Nanobody changes at the surface of a prefoldin subunit

The binder covers a stretch of helix and a neighbouring tyrosine-rich strand on a prefoldin subunit from Gryllus longicercus. It is a nanobody of 121 residues, and both chains are numbered sequentially, without antibody numbering. None of these binders has been made or assayed: every structure and outcome is a prediction.

Target sequence: MNMDDEKPEASFADVERILNRYNEYQTEHAEMISVLERMESELQRTVNDLDSLRQVGEDSYYYRVSGMPKMKVRDVLPYLQQEKMKKEKQIENLRKKIVQHNEEMTEFKRKHMKRMDTKDMPSTSYAETP

Starting binder: QVQLQESGGGLEQPGGSLRLSCATSGVTGDILTIGWYRQAPGKQRELVATFLSTGSIVYADFVEGRFTISRDNAKNTVYLQMNGLRPEDTAVYYCHAVIRPPGSRSSRDYWGQGTQVTVSS

Modelled complex:
């Protein structure tokens, strides 16, 4: 007891809390990247449809797979352009959130986890106990 | 290496029906559109019906609800159900696809050989 009590110790609960929070950061980051990839794929499909629709006649009829009434192509183009712009904005906002989240995770690691690299820390001192 | 093969054309009476099939093979990458064009003698090739990359559908206005495009992805086949046929529908019908190959920023047009539809009065 005497040799270890002279310095501040991270408790087992404190170390576990820090490790759990870092794992949460990593999980959140992976989820945000997954959402970004899906949104980018959806944007690309919208861009493809806009390009295709510019090549068909304006009086052709457009039928969406879900939710939209039959429309003339000339009326659909401005709607899809708006959808494209909204998706671009959402992607931009998500990218900013990912950058901010990565900065927070990096700062958390720098601030809390350098102390956890010492050999005196939890990997050797803890036993399973209630 | 992409191949589009049409079938199902033939001779029909006004008011009759035909079902065209387009079997696709050798497709890698993204299909941006896949569907049907037609060309009557002395006329320009014109869109009949097509799927877009989102699965949305475009029909030419002359279709007037008489034709239905469908697909069976398990069979790599696109269909055109043609009902209420008219003599004006007489044309060569072509399967057409716009495909972006893997890793390419550009797309390519692919055409089948065509199948003749003749509607005699």
């Amino acid at each position: 007891m005497n040799m270890d009590d002279e310095k501040p110790e991270a408790s087992f609960a404190d170390v576990e809390r820090i490790l759990n929070r870092y794992n949460e950061y990593q999980t959140e980051h992976a989820e945000m990247i997954s959402v970004l990839e899906r949104m980018e794929s959806e944007l690309q499909r919208t861009v493809n449809d806009l390009d295709s629709l510019r090549q068909v006649g304006e009086d052709s009829y457009y039928y969406r797979v879900s939710g939209m009434p039959k429309m003339k192509v000339r009326d659909v183009l401005p709607y899809l352009q708006q959808e494209k712009m909204k998706k671009e904005k959402q992607i931009e906002n998500l990218r900013k959130k990912i950058v901010q989240h990565n900065e927070e995770m990096t700062e958390f690691k720098r601030k809390h986890m350098k102390r956890m690299d010492t050999k005196d820390m939890p990997s050797t001192s803890y036993a399973e106990t209630p | 290496q992409v191949q589009l093969q049409e079938s199902g054309g033939g001779l029909e009476q006004p008011g009759g029906s035909l079902r065209l099939s387009c079997a696709t093979s050798g497709v890698t990458g993204d299909i941006l559109t896949i569907g049907w064009y037609r060309q009557a003698p002395g006329k320009q090739r014109e869109l009949v019906a097509t799927f877009l990359s989102t699965g949305s559908i475009v029909y030419a206005d002359f279709v007037e609800g008489r034709f239905t495009i469908s697909r069976d992805n398990a069979k790599n086949t696109v269909y055109l159900q043609m009902n209420g046929l008219r003599p004006e529908d007489t044309a060569v019908y072509y399967c057409h696809a716009v495909i972006r190959p893997p890793g390419s920023r550009s797309s390519r047009d692919y055409w089948g050989q065509g199948t003749q539809v003749t509607v005699s009065s």

At the start, binder residues 52 to 54 in CDR2 lie against the target helix around Arg45 and Asp49, while binder residues 57 and 59 pair backbone to backbone with the target strand, Tyr61 to Tyr63. Each step changes the binder and is compared with the incumbent, the best design so far.

What does Tyr59Leu/Val98Lys do? Tyr59 hydrogen-bonds to the backbone of target Tyr61 and rests on target Tyr63; Val98, in CDR3, has no lasting contact. The modelled interaction gets stronger, and this becomes the incumbent. Leu59 keeps the backbone bond, binder Ile57 takes over the packing on Tyr63, and Lys98 just grazes target Gln55. A smaller residue 59 may let the strands settle together, though either change could be responsible.

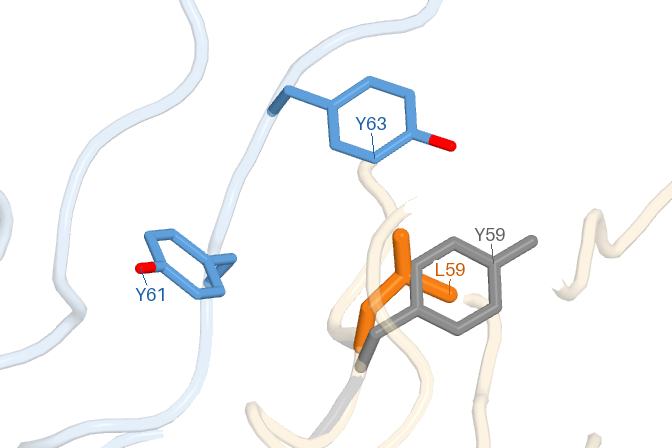
Tyr59Leu beside target Tyr61 and Tyr63, with the old side chain gray, the new one orange and target residues blue. Here and below, any dashes link polar atoms that lie close in one sampled model; a bond that most other predictions lack is treated as absent in the text.

How does Leu32Asp/Val58Asp fare? Leu32, in CDR1, leans on target Asn48, and Val58, in CDR2, on target Val56. The pair is predicted to be severely damaging. No reliable binding pose emerges. Burying carboxylates where nonpolar side chains sat is probably costly, especially near an acidic residue such as target Asp49.

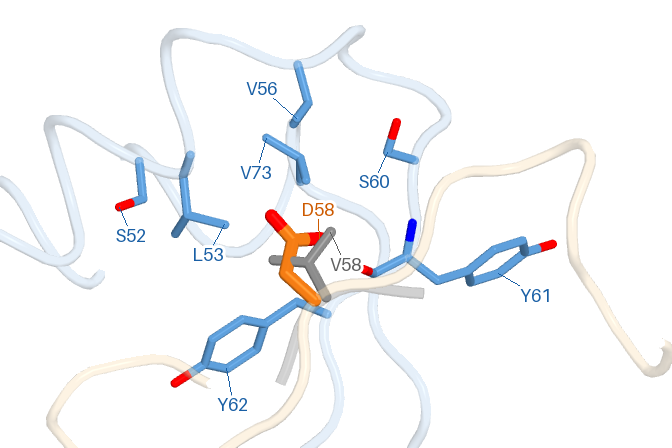
Val58Asp with target Leu53, Val56, Tyr61 and their neighbours.

What follows from Ser53Tyr/Leu59Met? Ser53 touches target Arg45 and hydrogen-bonds to its backbone and to Asp49; Leu59 makes only its backbone bond to target Tyr61. This step is predicted to be advantageous, and both changes join Lys98 in the new incumbent. Tyr53 gives up the serine's side-chain bonds but spreads over Arg45 and Asn48, still holding Asp49 through its backbone. Met59 reaches target Tyr63. Broader packing at either site could explain the gain.

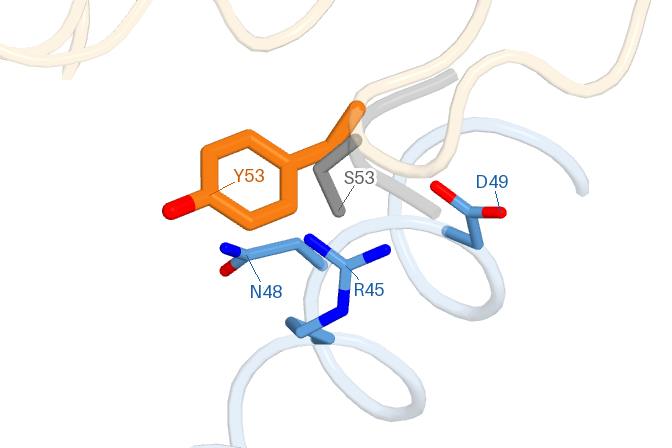
Ser53Tyr beside target Arg45, Asn48 and Asp49.

What happens with Tyr53Ser/Ile57Glu? Tyr53 covers target Arg45 and Asn48, while Ile57 both packs against target Tyr63 and bonds to its backbone. The modelled interaction gets much weaker, so the incumbent stays. Ser53 recovers its hydrogen bonds, and Glu57 keeps the strand pairing, but the packing on Asn48 and Tyr63 from these positions is gone. Polar groups appear to be poor substitutes for that coverage.

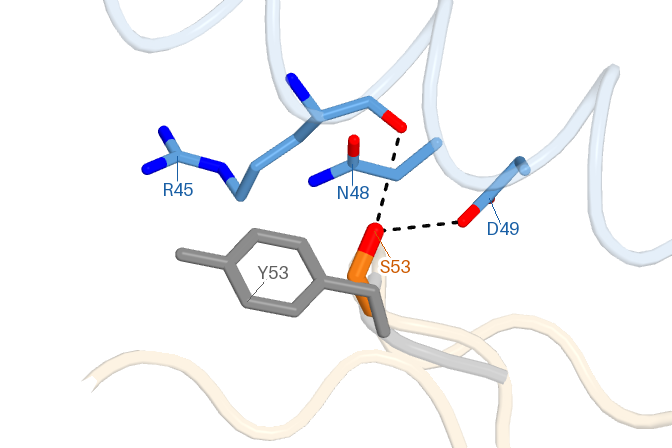
Tyr53Ser beside target Arg45, Asn48 and Asp49.

And Tyr53Leu/Ile57Leu, at the same contacts with target Arg45, Asn48 and Tyr63? The prediction is again heavily damaging. Both leucines pack on the same partners as before, yet binder Glu64 loses its contact with target Tyr61 and its salt bridge to target Lys70. Shape may matter here: leucine lacks tyrosine's flat ring and the branching near the backbone that suits isoleucine to a strand.

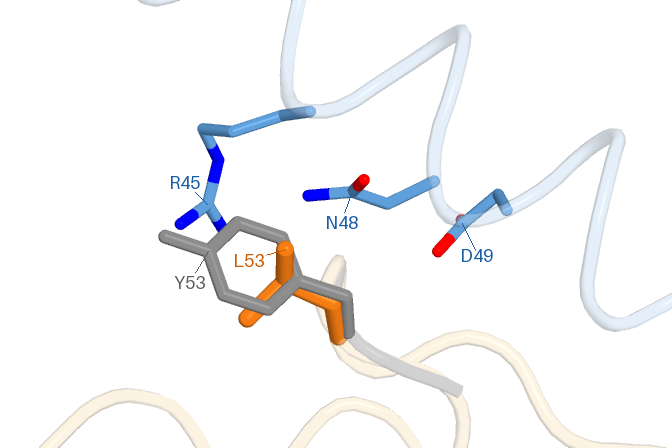
Tyr53Leu with target Arg45, Asn48 and Asp49.

Where does Leu32Met/Leu52Asn lead? Leu32 touches target Asn48, and Leu52 nestles among target Asp49, Leu53 and Tyr62. The modelled interaction becomes far weaker, with no dependable pose. Leu52 bridges the target's helix and strand, so a polar amide in this largely nonpolar niche is a plausible cause, although Met32 may contribute.

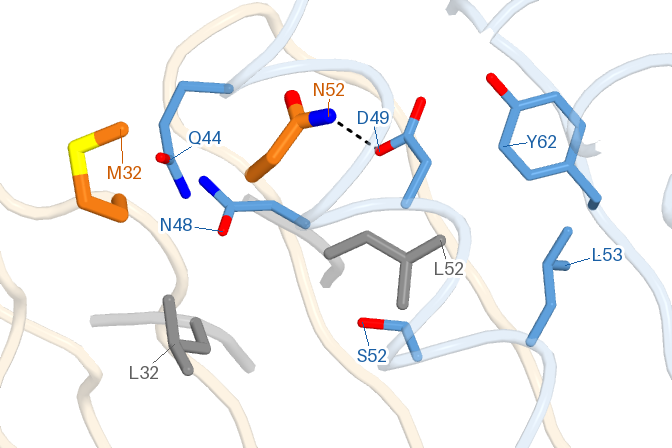
Leu52Asn and Leu32Met with target Asn48, Asp49, Leu53, Tyr62 and nearby residues.

What is the effect of Tyr53Phe/Arg100Pro? Tyr53 lies across target Arg45 and Asn48, and Arg100, in CDR3, hydrogen-bonds to that same Asn48. The combination is predicted to be damaging. Phe53 preserves the tyrosine's contacts, whereas Pro100 makes no steady one, and binder Glu64 gains a bond to target Tyr63. Losing the arginine's bond is the most visible explanation, but the missing hydroxyl could also matter.

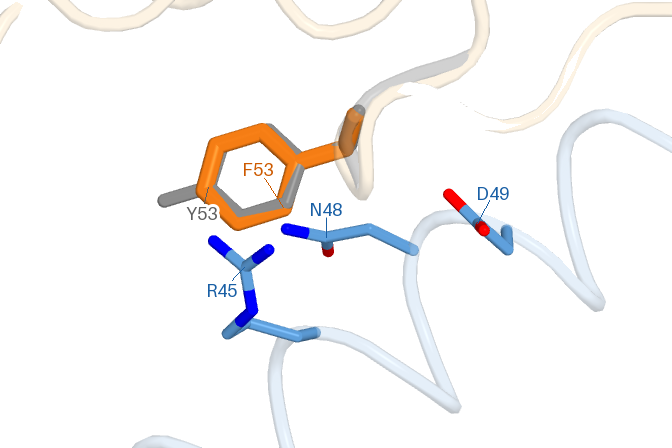
Tyr53Phe next to target Arg45, Asn48 and Asp49.

How does the complex respond to Leu32Tyr/Ser56Arg? Leu32 sits against target Asn48; Ser56, in CDR2, touches target Tyr62 and hydrogen-bonds to it. The modelled interaction gets weaker. Both new residues keep the packing, but the bond to Tyr62 disappears, as does the one from binder Arg100 to Asn48. The larger ring at 32 may crowd Arg100 away.

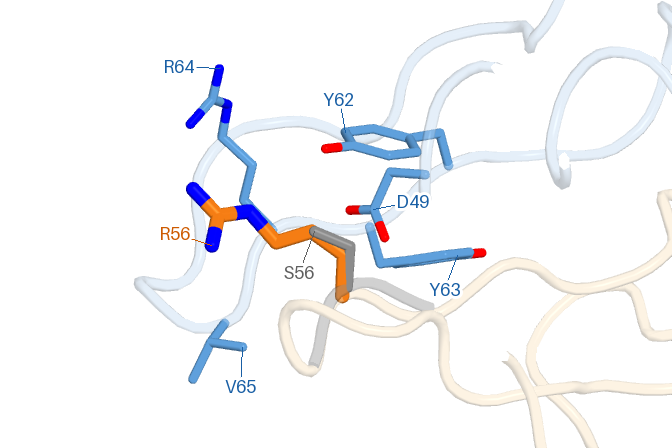
Ser56Arg with target Asp49 and Tyr62 to Val65.

What about Thr54Ala/Ser56Ala? Thr54 packs on target Arg45 and Asp49, bonding to Asp49 through both side chain and backbone, and Ser56 bonds to target Tyr62. The pair is predicted to be tolerated, with about the same result as the incumbent, which is retained. Ala54 makes backbone bonds to Arg45 and Asp49, and Ala56 still touches Tyr62. Both hydroxyls therefore look dispensable when the replacements are small.

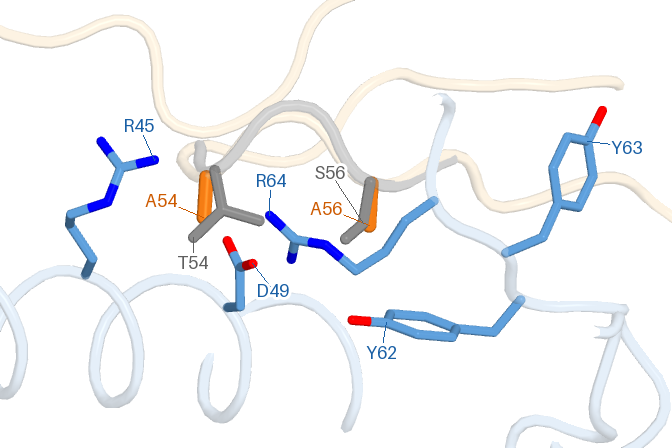
Thr54Ala and Ser56Ala with target Arg45, Asp49 and Tyr62 to Arg64.

What comes of Leu32Pro/Tyr53Phe? Both old residues touch target Asn48, and Tyr53 also meets Arg45 and Asp49. A much weaker interaction is modelled. Phe53 again reproduces the tyrosine's contacts, while Pro32 leaves Asn48 and only brushes target Ser52. Proline has a short reach and restricts the backbone, so it may distort CDR1, though its effect is not isolated.

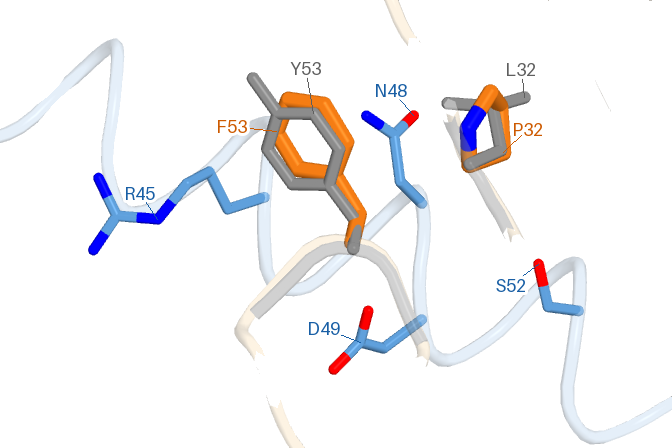
Tyr53Phe and Leu32Pro with target Arg45, Asn48, Asp49 and Ser52.

How does Leu32Tyr/Thr54His turn out? Leu32 rests on target Asn48, and Thr54 touches target Arg45 and hydrogen-bonds to Asp49. This step is predicted to be damaging. Tyr32 extends to target Gln44 and Arg45, and binder Tyr37 and Leu47 reach target Gln55. However, His54 scarcely meets Asp49, binder Tyr53 loses Asn48 and Asp49, and binder Leu52 loses target Leu53. The added bulk seems to shift CDR2 out of its seat.

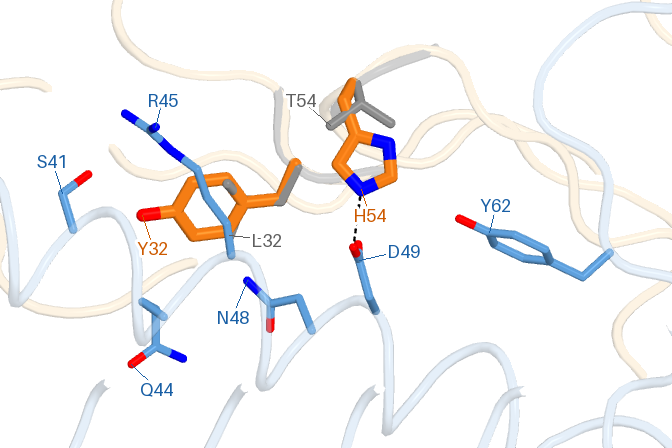
Leu32Tyr and Thr54His with target Gln44, Arg45, Asn48, Asp49 and neighbours, the old binder laid onto the new pose.

What does Leu32Asn/Val58Gln bring? The old side chains pack on target Asn48 and Val56, respectively. The modelled interaction weakens sharply. Asn32 hardly reaches Asn48, and Gln58 moves to target Leu53 and Tyr61. Binder Leu47 and Leu52 find new partners on the strand, but Leu52 and Ser56 both let go of target Tyr62. As with the aspartates, polar groups at these positions seem to unsettle the fit.

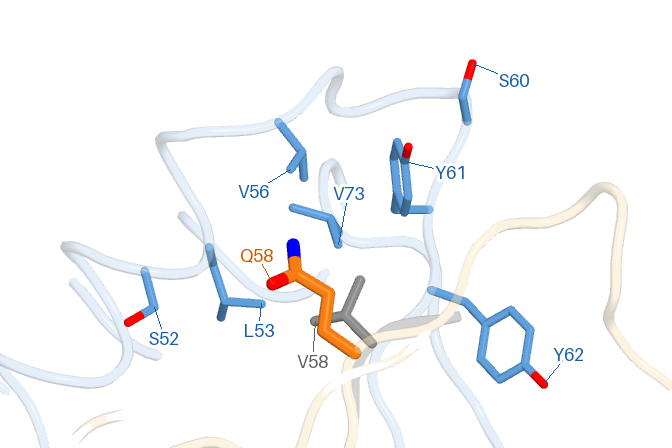
Val58Gln with target Leu53, Val56, Tyr61, Tyr62 and their neighbours.

What results from Tyr53Trp/Met59Tyr? Tyr53 covers target Arg45 and Asn48, while Met59 pairs with target Tyr61 and packs on Tyr63. The changes are predicted to be very damaging. Trp53 additionally reaches target Gln44, and Tyr59 keeps the methionine's contacts. Elsewhere, binder Leu32 loses Asn48, Ile57 stops packing on Tyr63, and Glu64 comes off Tyr61. The larger rings probably displace their neighbours; Ile57 also lacked that packing beside the original Tyr59.

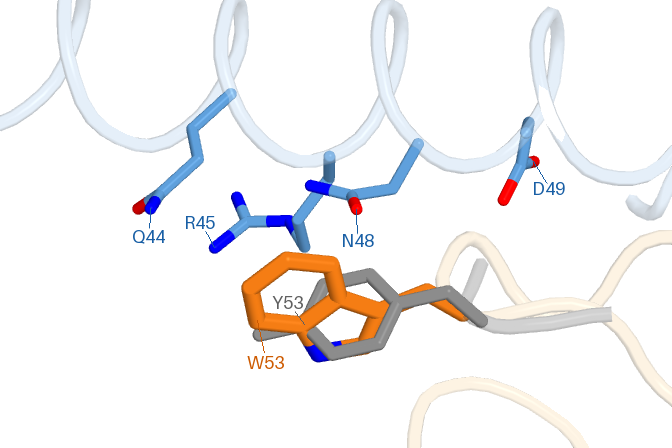
Tyr53Trp with target Gln44, Arg45, Asn48 and Asp49.

How does Thr54Val/Lys98Arg compare? Thr54 hydrogen-bonds to target Asp49 and touches Arg45, while Lys98 only skims target Gln55. The modelled interaction ends up far weaker. Arg98 gains a bond to target Ser52, but Val54 retains only its packing on Arg45. Unlike alanine, valine loses even the backbone bond to Asp49, perhaps because its extra methyl groups fend off the carboxylate. Arg98 may share the cost.

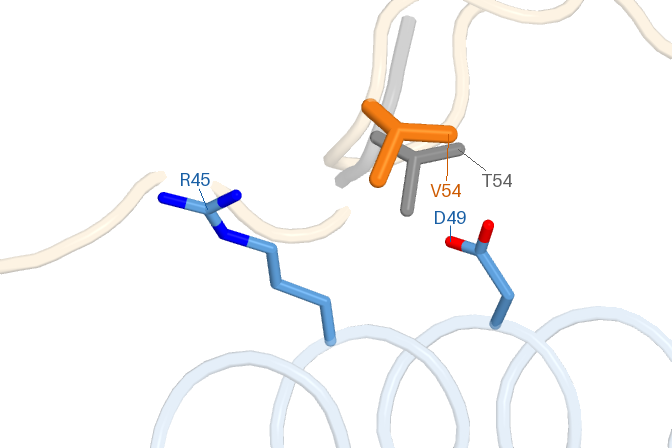
Thr54Val beside target Arg45 and Asp49.

What happens under Leu32Pro/Ser56Leu? Leu32 contacts target Asn48, and Ser56 is hydrogen-bonded to target Tyr62. The step is predicted to be strongly damaging. Pro32 stays on Asn48 this time, Leu56 packs on target Tyr62 and Arg64 without the bond, and binder Ile57 gains target Val65. These contacts do not explain the loss, since Ala56 also lacked that bond. Strain from proline or leucine's bulk is possible.

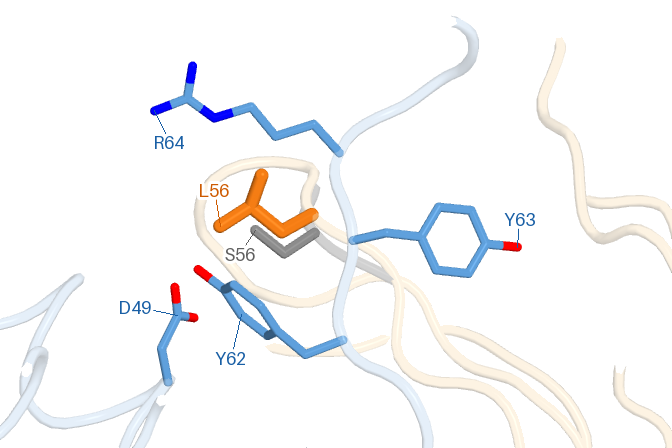
Ser56Leu with target Asp49 and Tyr62 to Arg64.

And what of Leu32Tyr/Ser56Asn, which alters the same contacts with target Asn48 and Tyr62? The modelled interaction gets weaker. Asn56 keeps the bond to Tyr62, touches target Arg64 and bonds to the backbone of target Val65, while binder Asp61 and Glu64 add contacts too. Tyr32 packs on Asn48, but binder Arg100 again loses its bond there. That repeated loss points toward Tyr32, without proving it responsible.

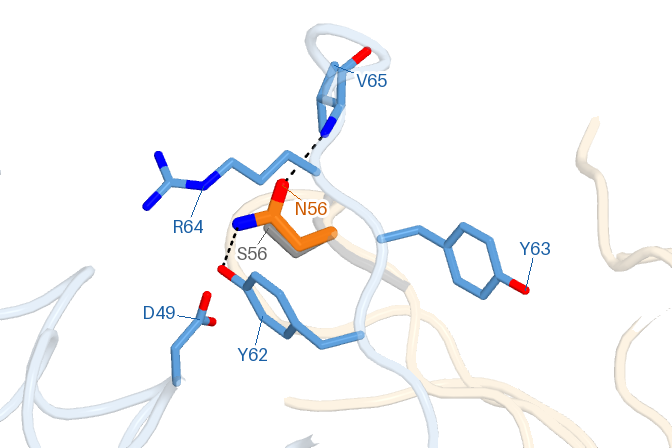
Ser56Asn with target Asp49 and Tyr62 to Val65.

The best design overall comes from the third step and carries Ser53Tyr/Tyr59Met/Val98Lys relative to the start. Its modelled interaction is much stronger than the starting binder's, and its predicted interface is moderately confident.

Final binder: QVQLQESGGGLEQPGGSLRLSCATSGVTGDILTIGWYRQAPGKQRELVATFLYTGSIVMADFVEGRFTISRDNAKNTVYLQMNGLRPEDTAVYYCHAKIRPPGSRSSRDYWGQGTQVTVSS

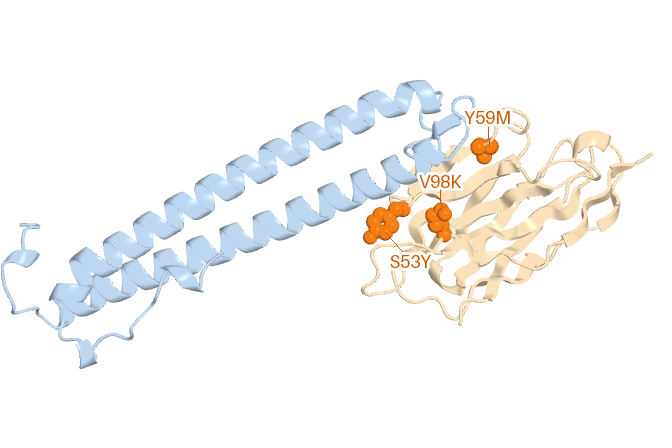
The whole final complex, target pale blue and binder pale orange, with side chains that differ from the start as orange spheres.

Because changes came in pairs, preferences at single positions remain inferences. Along the target helix, the predictions favor binder Tyr53 across Arg45 and Asn48, with Leu32 and Arg100 also holding Asn48. Binder position 54 suits threonine or alanine, which keep a backbone bond to target Asp49, and Leu52 fills the niche between helix and strand.

Along the target strand, the predictions favor backbone pairing through binder positions 57 and 59, with isoleucine and methionine packing on target Tyr63. They also favor a small serine or alanine at 56, nonpolar Val58 against target Val56, and keeping Glu64 for its salt bridge to target Lys70. Lys98 is retained with no clear role. They argue against polar or charged residues at 52, 57 and 58, extra bulk at 53, 54, 56 and 59, and any tested replacement of Leu32. Added contacts bring no predicted benefit here when they come at the cost of existing ones.